# A minibinder against a Nocardia Rv3235 family protein

The starting design was a 63-residue minibinder that laid two helices and a short strand against its target, an Rv3235 family protein from Nocardia.

Target sequence: MAVLEGCIPAEAGSRDPEVPERPPLPNRDGRGTACVGTEVDVVRRFAGRAVRVVLEVVDGRRPVAQLTLLADPTVVAAVATVVRLGAVERRLGPAVLVTLEVAVSGPRAAEIFGSYERGGRRFALAARVLHGRQGWRLAALRLR

Starting sequence: QDKFVKPYSYKELKRALRELERLFKDWDSEPGIVVDDPEMKKVFKRLIKRFRRELKKYEKKLQ

Predicted complex (target, then binder):
Amino acid sequence: MAVLEGCIPAEAGSRDPEVPERPPLPNRDGRGTACVGTEVDVVRRFAGRAVRVVLEVVDGRRPVAQLTLLADPTVVAAVATVVRLGAVERRLGPAVLVTLEVAVSGPRAAEIFGSYERGGRRFALAARVLHGRQGWRLAALRLR
Amino acid sequence: QDKFVKPYSYKELKRALRELERLFKDWDSEPGIVVDDPEMKKVFKRLIKRFRRELKKYEKKLQ
Repeated sequence: MAVLEGCIPAEAGSRDPEVPERPPLPNRDGRGTACVGTEVDVVRRFAGRAVRVVLEVVDGRRPVAQLTLLADPTVVAAVATVVRLGAVERRLGPAVLVTLEVAVSGPRAAEIFGSYERGGRRFALAARVLHGRQGWRLAALRLR
Repeated sequence: QDKFVKPYSYKELKRALRELERLFKDWDSEPGIVVDDPEMKKVFKRLIKRFRRELKKYEKKLQ
């Protein structure tokens, strides 16, 4: 059960009083307040999951098929090609995601950027995610 | 339309901008996995400009 959720019911949606580390939130209607913060958090959690899966697939630590649930076919095909040709920087060690930032650019689009490491070397990554009827999907990807 | 629903702190914005500028600097010289379109580069260039503007606003307000 991959709820997003580690934060479900605990309290996230119930009562966040007026603690203002972000713009003052209304009371815990549970509706307006949760929706605003939750939307970005949902996309950020999706992006982190999708990027980690990509890195593990490229390293040969996860089957490519698991990416088809998260990414557009063009992304899956490009990743599958990298895997078939033999993982790229294996001598440096497995890729580990280090930073990930999300910038929402529209109601159904976000840009993702950050870095991963292999053996202490840091590499940049970028991606776009798009929201369709089945949720967010990885639509564009750049890894070095 | 700027959809930074969660505002970045000053430090977070500086870090994010540094990451974006590093990514953009090597955009055309990379190999590796690229599933890209012309829109992606334009969008990231626009993000850099927007983050620079937000950083400037923070510096005026916080100081």

The helices covered the target's sheet, with binder Ala16, Leu20, Phe44 and Phe51 gathered around target Phe113. Binder Ile33 and Val35 paired with the backbone of target Leu143 and Leu141, and binder Arg15 and Asp36 formed salt bridges with target Glu101 and Arg142, respectively. All structures and outcomes here were computed, and none was tested experimentally.

## Y8M/P31L/K57R

With Y8M/P31L/K57R included, the binder was predicted to outbind the starting design by a wide margin. Binder Tyr8, in the N-terminal loop, had hydrogen-bonded to target Glu101. In a shifted pose, the flexible Met8 lay across target Thr99, Leu100, Glu101 and Phe113, with a backbone hydrogen bond to Glu101. Binder position 31 still only grazed the target, and position 57 made no lasting contact. Met8 was thus the likeliest contributor, though it was not tested alone. All three substitutions were carried forward.

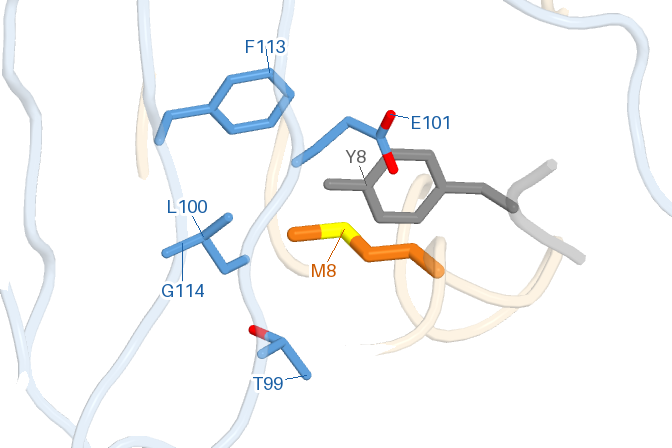
Y8M beside target Thr99, Leu100, Glu101 and Phe113, with the old side chain gray, the new one orange and target residues blue. Only one of the repeated predictions is pictured each time, with dashes for its possible hydrogen bonds; the description keeps to bonds found in a majority of the models.

## E12R

When E12R was introduced into the best design so far, predicted binding improved. Glu12, in the binder's first helix, had rested on target Thr99. The pose shifted, and Arg12 formed a salt bridge with target Glu101, suggesting that a positive charge suited this acidic spot. The substitution was kept.

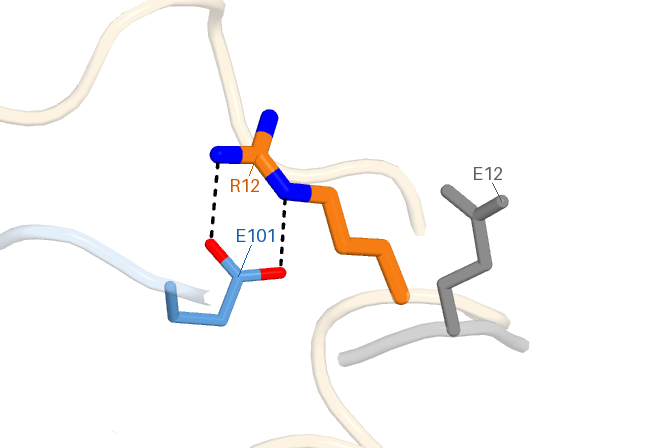
E12R beside target Glu101.

## D36T

Taken on its own, D36T appeared to disfavor binding strongly in the model. Asp36, just after the binder's strand, had formed a salt bridge with target Arg142. Neutral Thr36 only brushed target Ala140 and Arg142, and the binder moved. Losing the charge pair probably explained the drop, and Asp36 was retained.

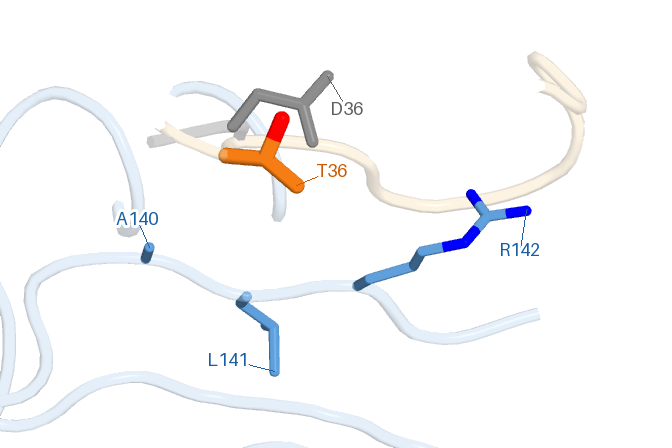
D36T with target Ala140, Leu141 and Arg142.

## F4V/D36E

Where F4V/D36E was made, predicted affinity slipped. Binder Phe4 had lain against target Val102 and Ala103, whereas the smaller Val4 found no stable partner. Binder Glu36 preserved the salt bridge to target Arg142. The missing ring was a plausible cause, but the longer acid may also have helped displace the binder. Neither substitution was kept.

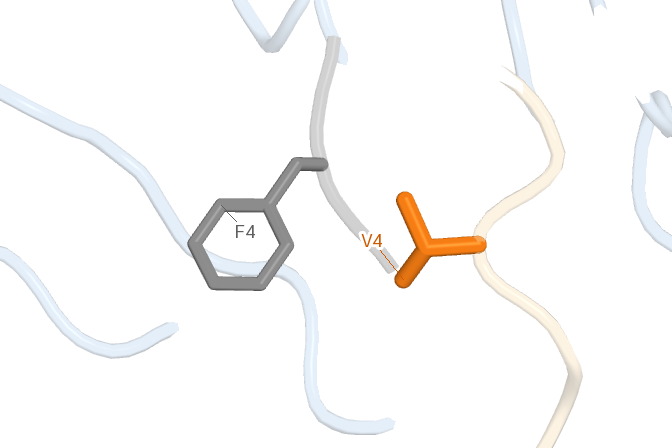
F4V, with no target residue near enough to draw.

## V43Y

Modelled binding under V43Y was impaired. Val43, in the binder's second helix, had touched target Ser105 and Glu111. Tyr43 also reached target Ala103, but the pose changed, separating binder Arg15 from target Thr99 and binder Leu23 from target Leu125. The ring seemed too bulky to fit without a cost elsewhere, so Val43 stayed.

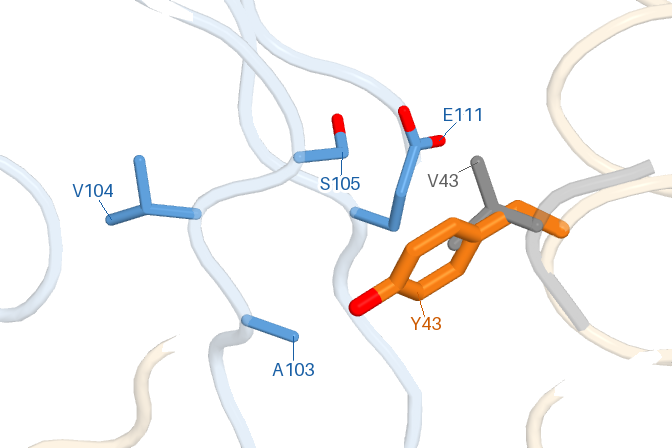
V43Y with target Ala103, Ser105 and Glu111.

## E19F/R22N/V35I

Mutant E19F/R22N/V35I was predicted to be strongly affinity-lowering. In the binder's first helix, Phe19 touched target Phe113 but gave up the hydrogen bond to target Thr99, while Asn22 lost the one to the backbone of target Arg122. Binder Val35 had paired with target Leu141 and nestled against target Thr74, Val75 and Ala140; Ile35 met target Ala124 instead. This suggested a dislodged strand, although no single substitution could be blamed. The mutant was dropped.

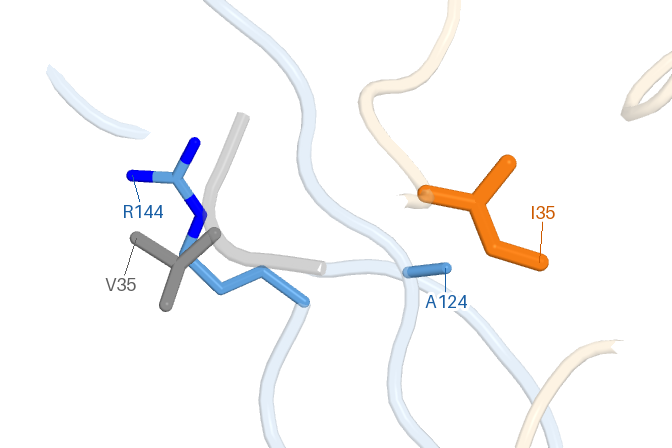
V35I with target Ala124 and Arg144.

## K3L/R22E

With K3L/R22E included, the binder was expected to outbind the best design so far. Binder Lys3 had hardly reached the target, but Leu3 settled on target Ser105. Nearby, binder Phe4 gained a backbone pairing with target Val104, and binder Lys6 a salt bridge with target Asp41. Binder Glu22 lost the hydrogen bond to target Arg122, so a better-seated N-terminal loop may have outweighed that loss. Both substitutions were carried forward.

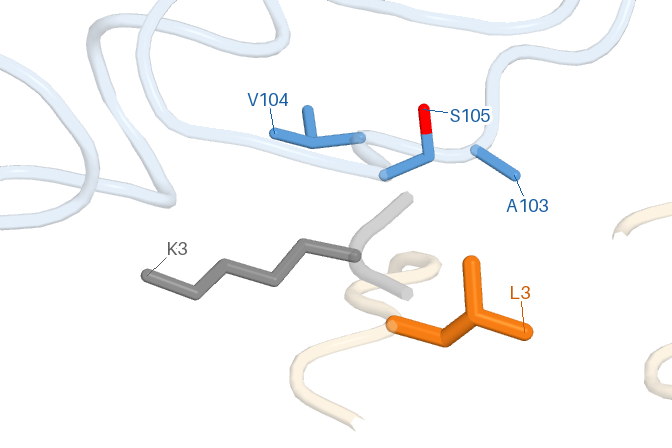
K3L beside target Ala103, Val104 and Ser105.

## G32E

When G32E was introduced, predicted binding held steady. Gly32, just before the binder's strand, had made only glancing contacts. Glu32 lay against target Ala87 and Arg144 and paired with the backbone of target Leu143. The added contacts brought no clear benefit, for reasons the structure left open, and Gly32 stayed.

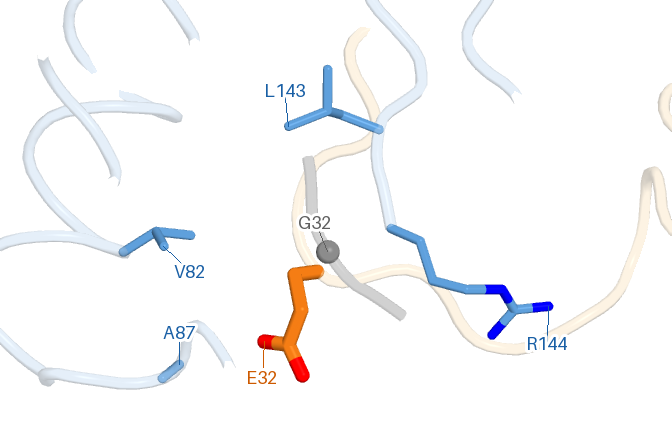
G32E with target Val82, Ala87, Leu143 and Arg144.

## D28L/F44D

Taken together, D28L/F44D appeared to disfavor modelled binding severely. The mutant could not be placed reliably, so its contacts were unknown. Binder Asp28 had been a peripheral loop residue, whereas Phe44 in the second helix had covered target Glu111, Ile112, Phe113 and Ala126. Putting a charge on this largely nonpolar patch, beside another acid, was the likelier problem. Neither substitution was kept.

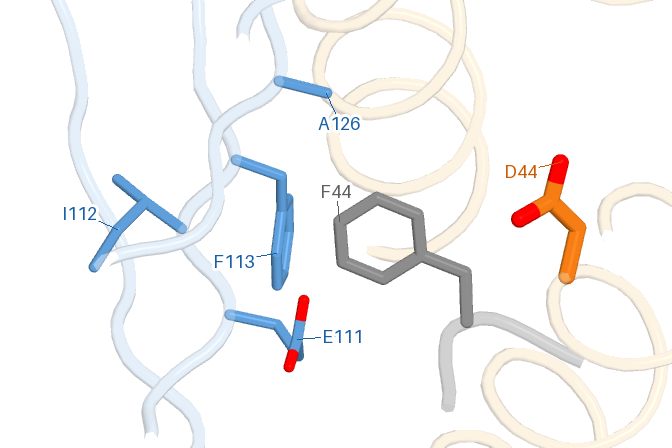
F44D laid onto the earlier pose, with target Glu111, Ile112, Phe113 and Ala126.

## V34I

Where V34I was made, computed affinity was preserved. Val34, in the binder's strand, had skimmed target Leu141 and Arg142. Ile34 contacted target Ala78, Leu141 and Leu143 and bonded to the Leu141 backbone, while binder Met40 left target Ala140. The gains and the loss may have balanced, and Val34 was retained.

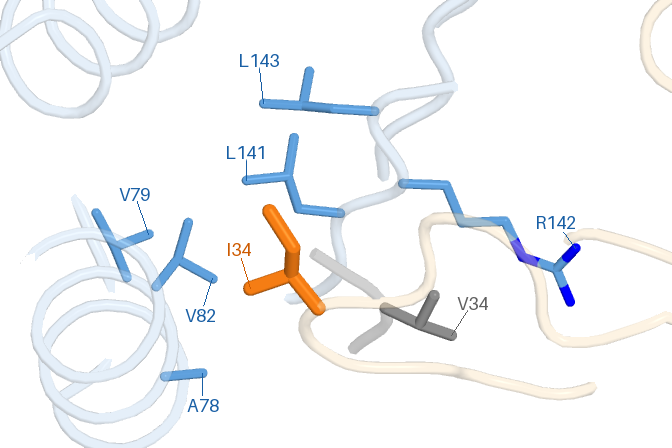
V34I with target Ala78, Leu141, Arg142 and Leu143.

## F4I

Predicted binding under F4I was essentially unchanged. Binder Phe4 by now rested on target Val36 and Val40. Ile4 kept the first of these contacts and the backbone pairing with target Val104, so an aromatic ring seemed unnecessary in this pose. The substitution was not adopted.

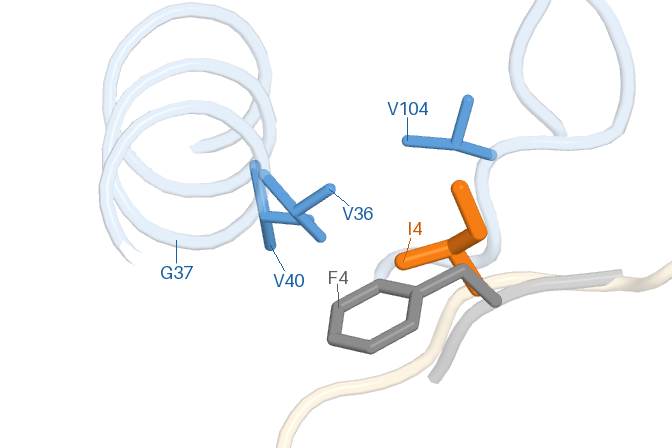
F4I with target Val36, Val40 and Val104.

## V34W

Mutant V34W was predicted to lower affinity sharply. Binder Trp34 leaned on target Arg142, which valine had only grazed, and binder Phe44 lost touch with target Ile112. Binder Arg15 also came near the like-charged target Arg122. Since isoleucine had been tolerated, the much larger ring may have disturbed the surrounding fit. Val34 stayed.

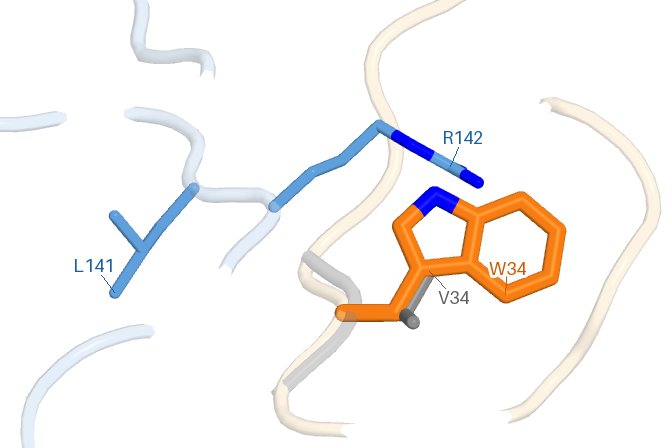
V34W beside target Leu141 and Arg142.

## V5T/E19Y/L20V

With V5T/E19Y/L20V included, the binder was expected to underperform the best design so far. Binder Thr5 still touched target Ala103. Binder Tyr19 exchanged hydrogen bonds with target Thr99 and Ser115 for one with target Arg122. The shorter binder Val20 still reached target Phe113, but binder Ala16 no longer did. Either the altered hydrogen bonding or the thinner packing could have mattered, and the mutant was dropped.

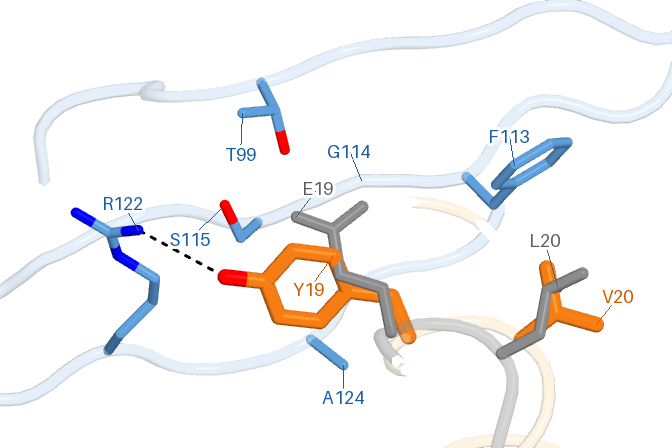
E19Y/L20V with target Thr99, Phe113, Ser115 and Arg122.

## S29R/L47F

When S29R/L47F was introduced, predicted binding declined steeply. No dependable pose emerged, leaving only the old contacts as clues. Binder Ser29 had sat in a loop near target Arg142, which could repel an arginine. Leu47, in the binder's second helix, had fitted against target Ala103 and Phe113, where a rigid ring might lack room. Neither substitution was kept.

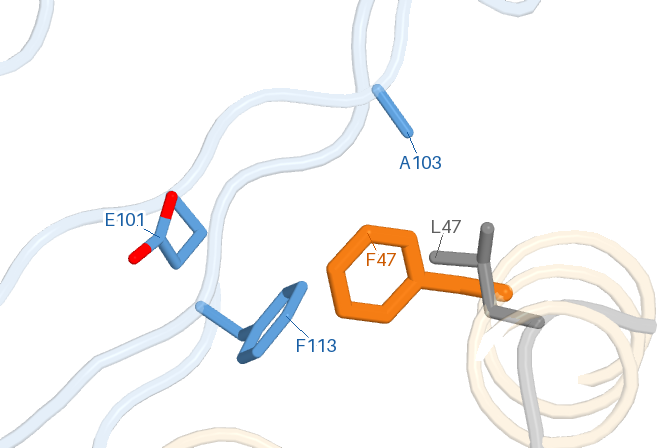
L47F laid onto the earlier pose, with target Glu101, Ala103 and Phe113.

## V5A/R12S/I33V

As a set, V5A/R12S/I33V appeared to disfavor binding in the model. Binder Ala5 no longer reached target Ala103, and binder Ser12 lost the salt bridge to target Glu101. In the binder's strand, Val33 kept the packing against target Val79, Val82 and Leu141 and the pairing with target Leu143. The first two substitutions therefore seemed likelier causes, consistent with the earlier gain from Arg12. The mutant was set aside.

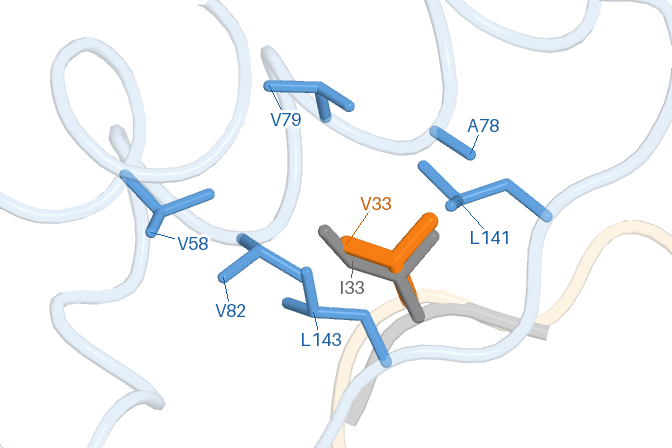
I33V with target Ala78, Val79, Val82, Leu141 and Leu143.

## L31R/F51V

Where L31R/F51V was made, predicted affinity fell a long way. Binder Arg31, like the leucine before it, scarcely met target Leu143 and Arg144. In the binder's second helix, Val51 lost the contact that Phe51 had made with target Phe113. The pose shifted, and the N-terminal loop lost its hold on target Val40, Val104 and Ser105. The ring may have steadied the whole arrangement, though its role was not isolated. Neither substitution was kept.

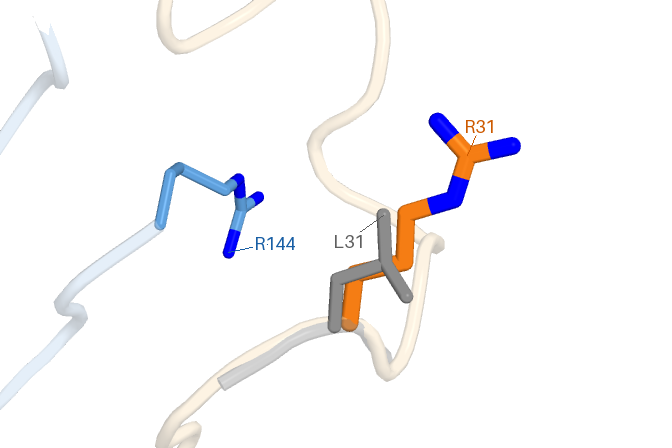
L31R beside target Arg144.

## K3L/Y8M/E12R/R22E/P31L/K57R

The best design overall combined these six substitutions. It had a confidently modelled interface and was predicted to bind far better than the starting design.

Final sequence: QDLFVKPMSYKRLKRALRELEELFKDWDSELGIVVDDPEMKKVFKRLIKRFRRELKRYEKKLQ

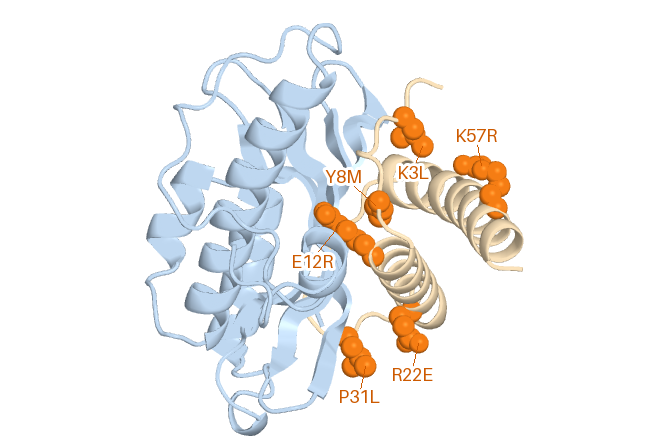
The final complex, with the target pale blue, the binder pale orange and side chains that differ from the start as orange spheres.

## What this target wants from a binder

The predictions favored nonpolar cover over target Phe113, supplied by binder Ala16, Leu20, Phe44, Leu47 and Phe51. They also favored a strand paired with target Leu141 and Leu143, carrying binder Ile33, Val35 and either valine or isoleucine at position 34. The preferred N-terminal loop had Leu3, Met8 and a sizeable hydrophobic residue at position 4.

Around this core, the favored polar partners were binder Arg12 and Arg15 for target Glu101, binder Asp36 for target Arg142 and, less certainly, binder Glu19 for target Thr99 and Ser115.

Single substitutions argued against removing the charge at binder position 36 or placing large rings at 34 and 43. Combined mutants warned more tentatively against a charge at 44, extra bulk at 47 and a small side chain at 51. Additional contacts alone did not reliably improve predicted binding.